The target was 2-C-methyl-D-erythritol 2,4-cyclodiphosphate synthase from Rhodopirellula baltica: MMTQPQPLAFRIGLGYDSHRLGPDGPLRIGGLDVAGDFHAIGHSDADVLLHAVTDALMGAIAGPDIGRLFPDDADENRGRDSRDFVEEALRRVNEAGYEINNVDAVILAQKPKMAPHIDSMRAAVAEMLQTTIEQVGLKAKTGEGVDAVGRSEAIAARAVVMLSRR

The starting design was an 82-residue minibinder: GFTEEDKKEFKAFMKKLKAKGKKMNQQLAKDEDKMAEDSGNEKSDEVNKEIMKKGAVKAKAIMAELQKDFDDFMQMLEDRNS

In silico complex, binder last:
Amino acid sequence: MMTQPQPLAFRIGLGYDSHRLGPDGPLRIGGLDVAGDFHAIGHSDADVLLHAVTDALMGAIAGPDIGRLFPDDADENRGRDSRDFVEEALRRVNEAGYEINNVDAVILAQKPKMAPHIDSMRAAVAEMLQTTIEQVGLKAKTGEGVDAVGRSEAIAARAVVMLSRR
Amino acid sequence: GFTEEDKKEFKAFMKKLKAKGKKMNQQLAKDEDKMAEDSGNEKSDEVNKEIMKKGAVKAKAIMAELQKDFDDFMQMLEDRNS
Repeated sequence: MMTQPQPLAFRIGLGYDSHRLGPDGPLRIGGLDVAGDFHAIGHSDADVLLHAVTDALMGAIAGPDIGRLFPDDADENRGRDSRDFVEEALRRVNEAGYEINNVDAVILAQKPKMAPHIDSMRAAVAEMLQTTIEQVGLKAKTGEGVDAVGRSEAIAARAVVMLSRR
Repeated sequence: GFTEEDKKEFKAFMKKLKAKGKKMNQQLAKDEDKMAEDSGNEKSDEVNKEIMKKGAVKAKAIMAELQKDFDDFMQMLEDRNS
């Protein structure tokens, strides 16, 4: 066994992303346009949840991070739908011989309120990942008024992804 | 190779192992939330980077446990068919 390396039965990736907030909505998050007073600043659509999920997927297969796959200075990435990043990461996961076992993510945002949108974002992420909504856990937390998130200066997300060998 | 009954047993085992993995992954996410709370309600990028580093250690332990369960099952099938 030790002299015959085998692909791991499971892999886990951890992802994180943050974006500064600018004035005027909508906020692009979880594949949705959410009404509110802020948008996330970035060269792509700045969808912080999809970026964290992409980062987790690439980490799970020891692939290049999101900034190497989708450089900010590349013209083809300006205004790009972050769904494309998730789908490319999934393609690489499948090429490595893995499929989604489950995802658990948290959005860190003071505003807008995420609760009304949680299940719709779960459904969108599940569709992008070609899995079921039951495999996508999602919650939101505020910054409690004490940091950049709490002051509505930034939005962030963390994701944990488990892959299983196909 | 493995019999048709062995293949059915393997599929059932994998279903159970995937469910175990899901529970362990959910617990990892809960542990990360607790680390954030224990940092005194500070939610800076430095705190998140430290949470991610500690999470990676736990993730490796989870993967090793699931791998051991998988290897033990495959060894049992090999022993039974030898």

The site lay mostly on the target's β-strands. Target residues Phe10, Ile12, Leu14, Val160 and Met162 offered a hydrophobic surface to two binder helices, while Asn101 and Asn102 supplied hydrogen-bonding partners, and Lys139, Lys141 and Arg158 formed a basic patch. All structures and outcomes here were computed, and none was measured in an assay. Each variant was built on, and compared with, the best design so far, called the incumbent.

## Variant 1: I51V

Ile51, in the binder's second helix, had no persistent contact with the target. Predicted affinity rose with valine, and this variant became the incumbent. Val51 made no lasting contact either, so the interface did not explain the gain.

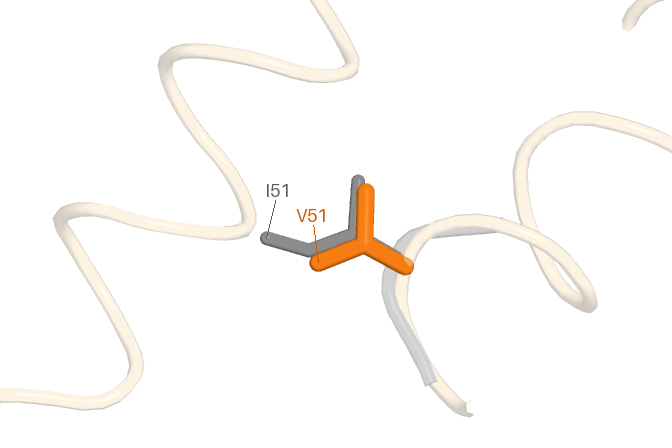
I51V has no target residue near enough to draw; close-ups show the old side chain in gray, the new in orange and any target residues in blue. Throughout, dashed lines are the polar contacts of just the one model drawn; the description keeps to bonds found in a majority of the models.

## Variant 2: D33R+L66F

Asp33, in the binder's first helix, formed salt bridges with target Lys139, Lys141 and Arg158, while Leu66 in the second lay against target Phe10 and Met162. Predicted affinity fell sharply, and the binder could not be placed reliably. Arginine facing a basic patch was a plausible cause, but the two replacements could not be separated.

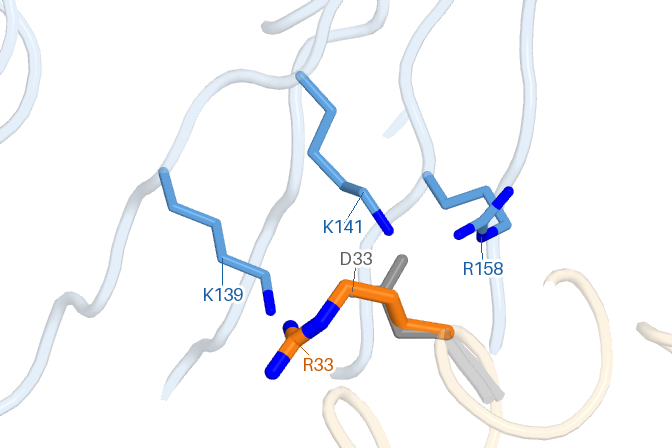
D33R is overlaid on the incumbent's pose beside target Lys139, Lys141 and Arg158.

## Variant 3: K43F

Lys43, in the binder's loop, sat near the likewise positive target Lys141 and made a backbone hydrogen bond to target Asp147. The replacement was predicted to stabilize the complex greatly and was carried forward.

Phe43 kept that bond and nestled among target Leu108, Lys141, Thr142, Gly143, Asp147 and Val149. Elsewhere, binder Glu32, Glu42 and Asp45 gained contacts with target Arg158, Lys141 and Ser18, respectively, although binder Asp33 lost its bridge to Lys141. The ring probably both removed a repulsion and covered nonpolar surface.

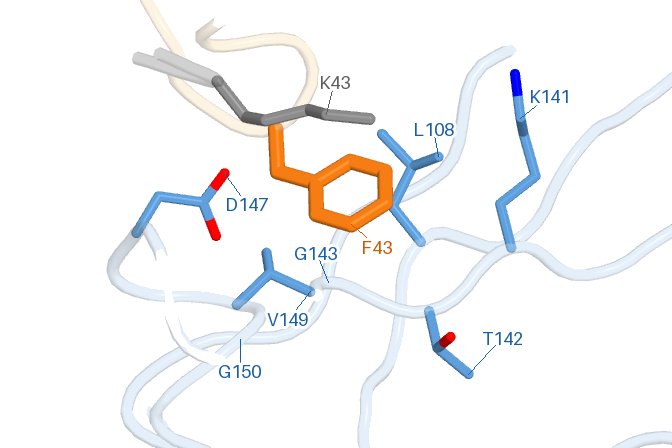
K43F is shown among target Leu108, Lys141, Asp147 and Val149.

## Variant 4: F43P

Proline replaced the binder ring that lay against target Leu108, Lys141 and Val149. Predicted affinity fell steeply, so phenylalanine stayed. Pro43 touched only target Asp147, and binder Glu32 and Glu42 lost their salt bridges. Proline has a short reach and no backbone NH, which likely cost both the packing and the hydrogen bond.

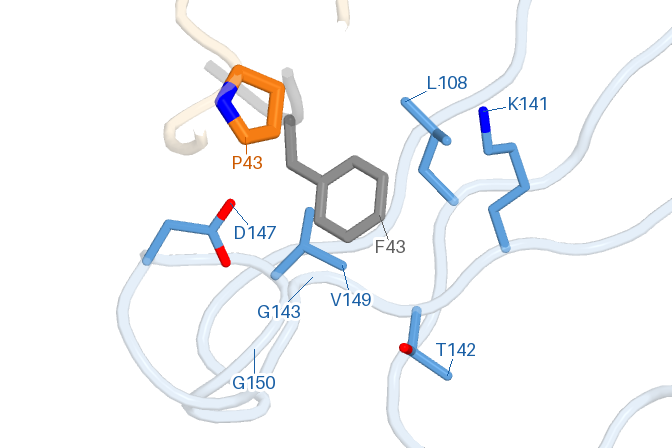
F43P is shown with target Leu108, Lys141, Asp147 and Val149.

## Variant 5: E37W+L66W

Binder Glu37, in the first helix, paired with target Lys141, and binder Leu66 rested on target Phe10 and Met162. Together the tryptophans were predicted to destabilize the complex severely, leaving no dependable model of it. Lost charge pairing, crowding at position 66, or both could have been responsible.

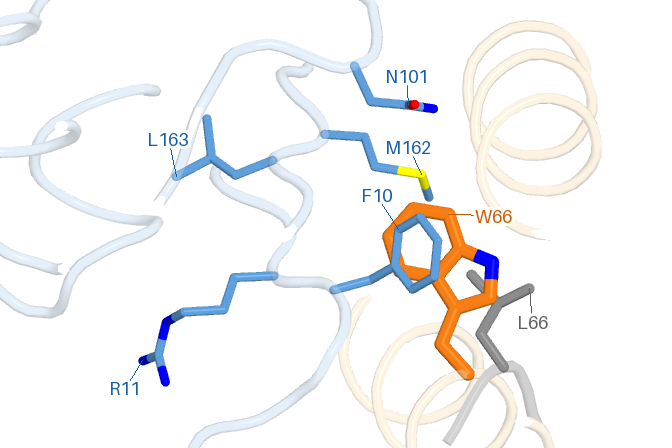
L66W is superimposed on the incumbent's pose near target Phe10, Asn101 and Met162.

## Variant 6: N25L

Asn25, in the binder's first helix, hydrogen-bonded to target Asn102 and touched target Met162. With leucine, predicted affinity fell far below the incumbent's, and the binder's placement became uncertain. Leucine is similar in size but has no side-chain hydrogen-bonding group, suggesting that the amide mattered at this edge of the hydrophobic surface.

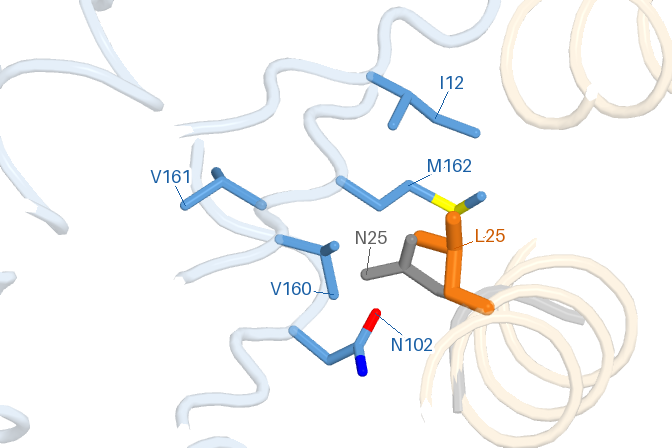
N25L is laid onto the incumbent's pose beside target Asn102, Val160 and Met162.

## Variant 7: K22T

From the first helix, binder Lys22 lay along target Asn102 and hydrogen-bonded to target Gln135 and the backbone of Glu134. A large fall in predicted affinity followed. Thr22 still touched Asn102 and found a hydrogen bond to target Asn101, but was apparently too short to reach lysine's more distant partners.

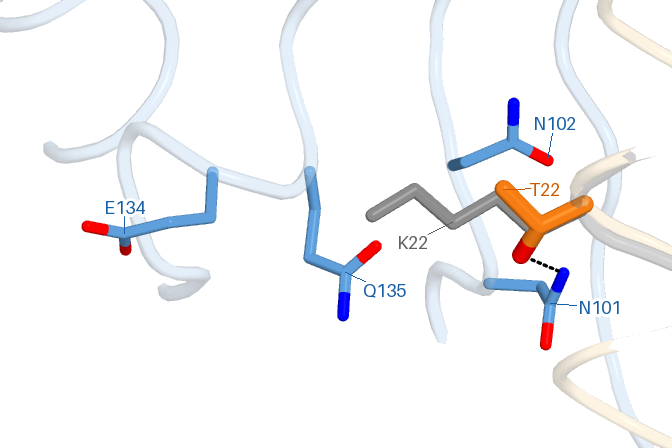
K22T appears with target Asn101, Asn102, Glu134 and Gln135.

## Variant 8: E37S

Binder Glu37, the salt-bridge partner of target Lys141, was now replaced alone. Serine was predicted to destabilize the complex substantially. It hydrogen-bonded to Lys141, which regained its bridge to binder Asp33 but parted from binder Phe43. A neutral hydroxyl was probably a poor substitute for a carboxylate beside the basic patch.

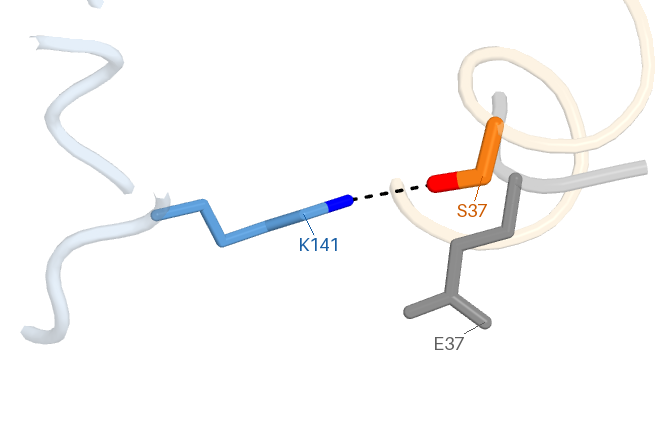
E37S is shown next to target Lys141.

## Variant 9: D33Y

In the incumbent, binder Asp33 bridged to target Lys139 and Arg158. Predicted affinity fell heavily with tyrosine, and no trustworthy arrangement of the chains emerged. The likely problem was the loss of negative charge, perhaps compounded by the ring's bulk.

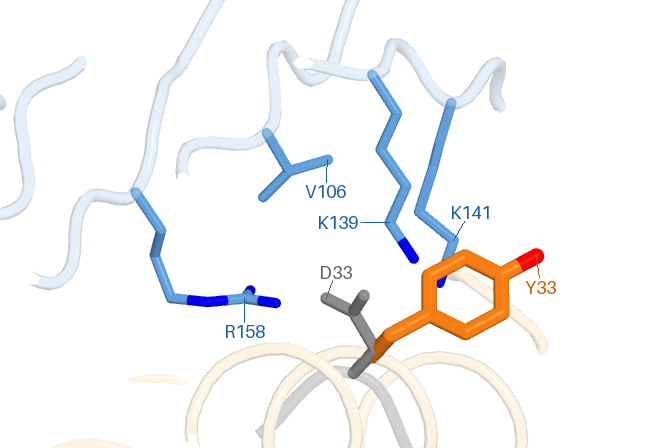
D33Y is overlaid on the incumbent's pose with target Val106, Lys139, Lys141 and Arg158.

## Variant 10: M63F

Met63, in the binder's second helix, lay across target Phe10, Arg11 and Ile12. Phenylalanine was predicted to destabilize the complex markedly. The ring touched target Leu8 and Phe10 but gave up Arg11 and Ile12, so a flexible side chain seemed to follow this strand better than a rigid one.

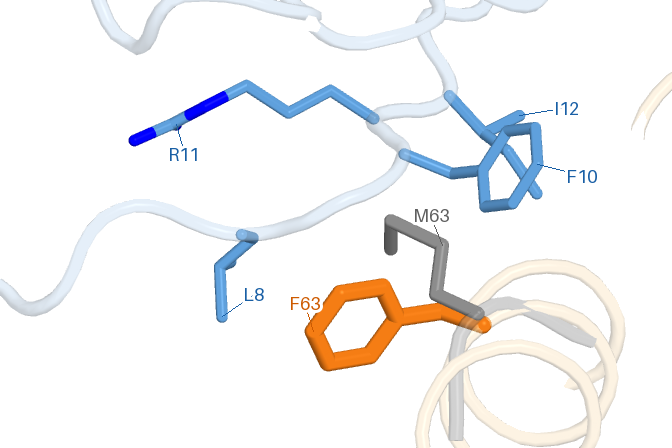
M63F is shown against target Leu8, Phe10, Arg11 and Ile12.

## Variant 11: S44K

Ser44, in the binder's loop, only grazed target Tyr16 and Asp147. Lysine brought a steep fall in predicted affinity. It found no stable partner, and binder Phe43 lost contact with target Lys141. A longer, positive side chain may have disturbed the loop near the basic patch, though the contacts left the cause unclear.

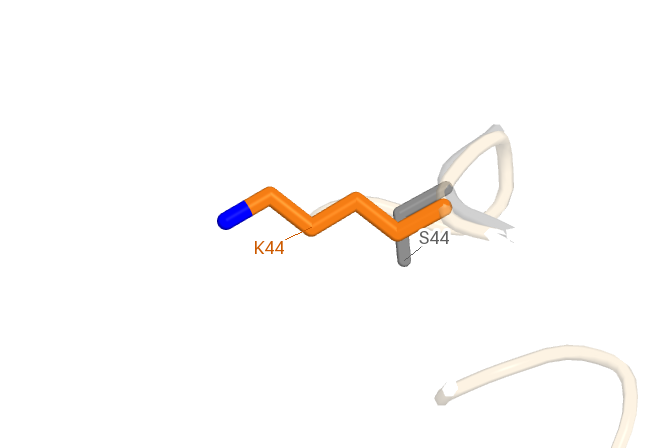
S44K is shown with no target residue close enough to draw.

## Variant 12: E42L

Binder Glu42, also in the loop, formed a salt bridge with target Lys141. The replacement was predicted to destabilize the complex greatly. The binder shifted, Leu42 made no sustained contact, and neighboring Phe43 came away from target Leu108 and Lys141. The bridge may therefore have helped to seat the ring.

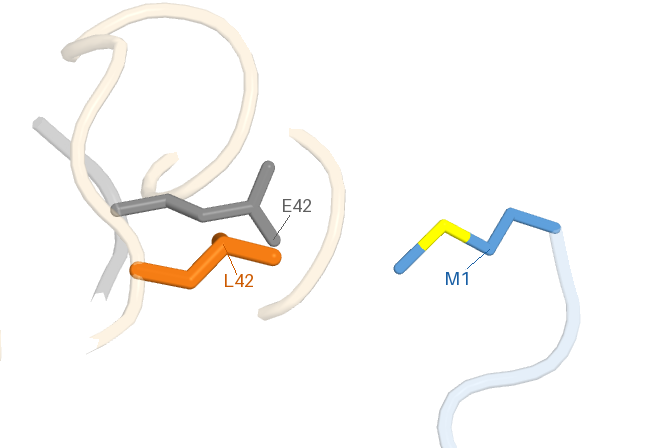
E42L is shown near target Met1, with the incumbent laid onto the new pose.

## Variant 13: A59L

Ala59, in the binder's second helix, sat against target Ile12. Predicted affinity fell a long way with leucine. Leu59 still touched Ile12, but binder Asn25 lost its hydrogen bond to target Asn102, and binder Leu28 left target Val160. The extra bulk probably kept the first helix from settling onto the sheet.

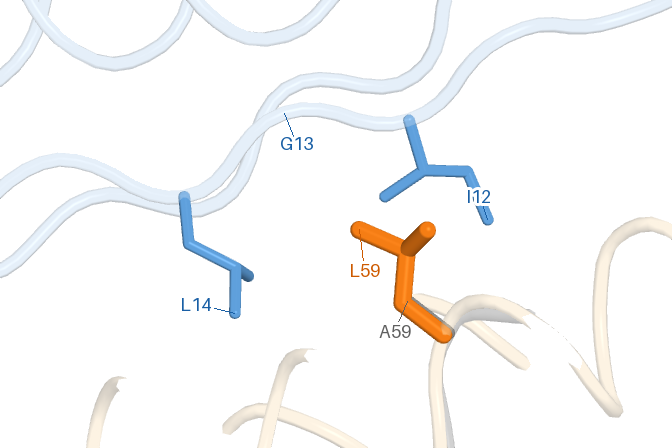
A59L appears beside target Ile12, Gly13 and Leu14.

## Variant 14: D33Q

Glutamine replaced binder Asp33, the partner of target Lys139 and Arg158. The predicted destabilization was large. The binder adopted a different pose, in which Gln33 merely brushed target Leu8. Since even a modest polar residue fared badly, loss of the carboxylate was the simplest explanation for all the replacements at this position.

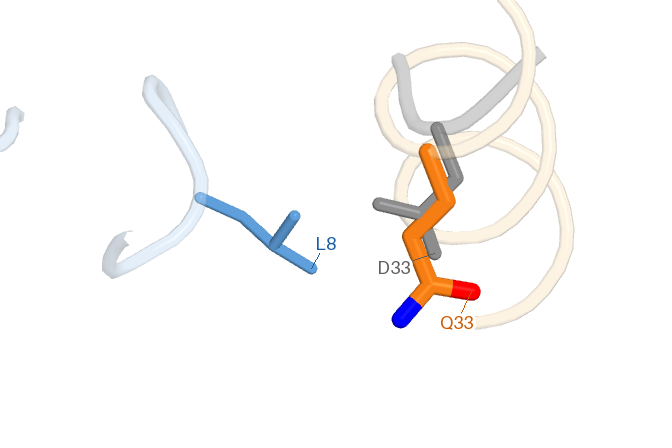
D33Q is shown near target Leu8, with the incumbent superimposed on the new pose.

## Variant 15: E32D+Q67V

Binder Glu32, in the first helix, paired with target Arg158. Gln67, in the second, touched target Leu8 and hydrogen-bonded to the backbone of target Ala9. Predicted affinity fell sharply, and the binding geometry was left unresolved. Aspartate shortens the acid's reach, while valine lacks the amide and suits helices less well; either might have contributed.

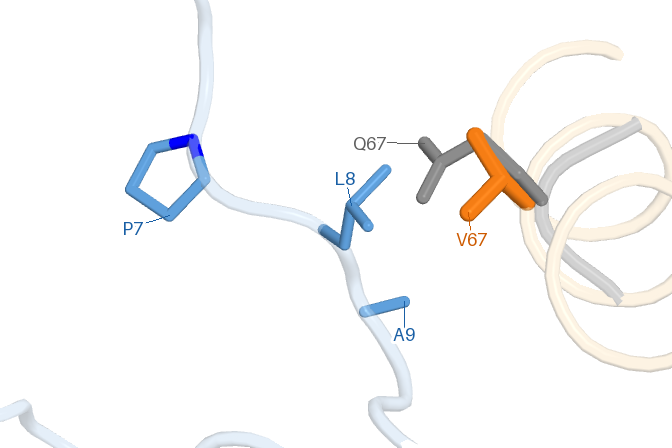
Q67V is laid onto the incumbent's pose beside target Pro7, Leu8 and Ala9.

## Variant 16: M52Y+F70Y

In the binder's second helix, Met52 contacted target Leu14, Gly15, Tyr16 and Arg158, while Phe70 rested on target Ala9. Predicted affinity rose, and both replacements passed into the incumbent.

Tyr52 touched only Leu14, whereas Tyr70 kept Ala9 and added a hydrogen bond to target Arg165. That bond might explain the gain, but neither replacement was tested alone. Binder Glu32 lost target Arg158, and binder Phe43 lost target Lys141, so those same losses in earlier variants need not have caused their decline.

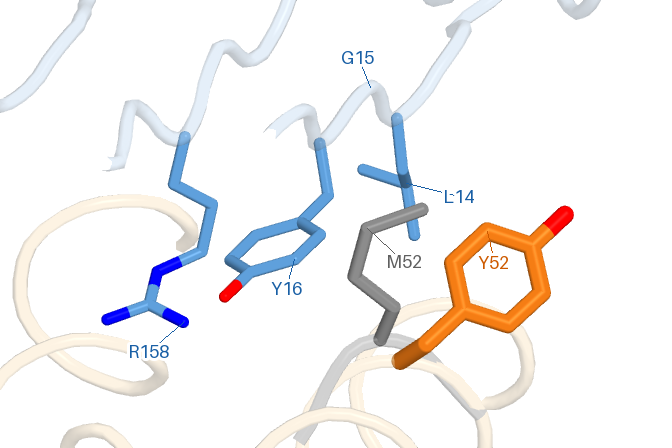
M52Y is shown with target Leu14, Gly15, Tyr16 and Arg158.

## Variant 17: M63E

Binder Met63 still covered target Phe10, Arg11 and Ile12. Glutamate was predicted to destabilize the complex severely and was not kept. The binder moved, leaving Glu63 in marginal contact with target Ile12 and Leu14, while binder Lys18 and Leu28 lost target Asn101 and Val160, respectively. Burying a charge on this nonpolar surface was probably too costly.

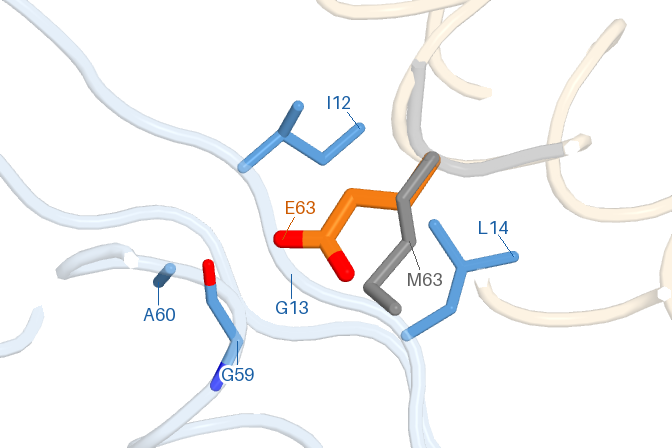
M63E is shown near target Ile12, Gly13 and Leu14, with the incumbent overlaid on the new pose.

## The resulting design

The best design was I51V+K43F+M52Y+F70Y, with a confidently modelled interface and a predicted affinity far above that of the start: GFTEEDKKEFKAFMKKLKAKGKKMNQQLAKDEDKMAEDSGNEFSDEVNKEVYKKGAVKAKAIMAELQKDYDDFMQMLEDRNS

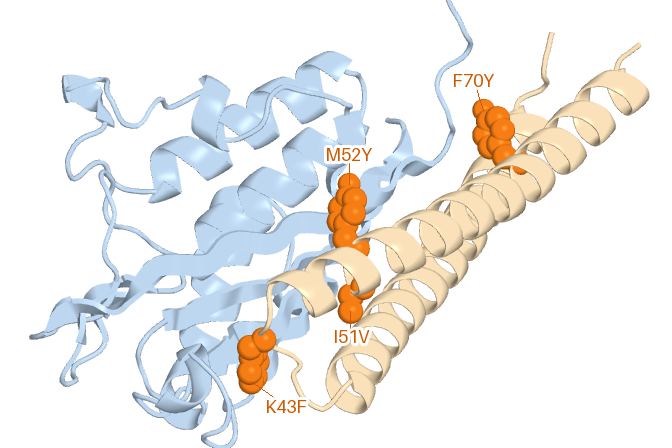
The whole final complex is shown with the target in pale blue, the binder in pale orange and the side chains that differ from the start as orange spheres.

The predictions favored a close nonpolar fit along the target's strands, with binder Leu17, Leu28, Ala59, Ile62, Met63 and Leu66 covering target Phe10, Ile12, Val160 and Met162. Position 59 did better small, and position 63 flexible and uncharged. The one large gain came from phenylalanine at binder position 43, against target Leu108 and Val149. Tyrosines at 52 and 70 were favored as a pair, and valine at 51 for no evident reason.

Around that core, the predictions favored acidic residues at binder positions 33, 37 and 42 near the basic patch, a long hydrogen-bond donor at 22 for target Glu134 and Gln135, and an amide at 25 for target Asn102. They argued against removing those acids, placing lysine at 43 or 44, putting proline at 43, or adding bulk at 59 and 63. Aromatic residues at 66 also looked best avoided, although they were tried only alongside other replacements.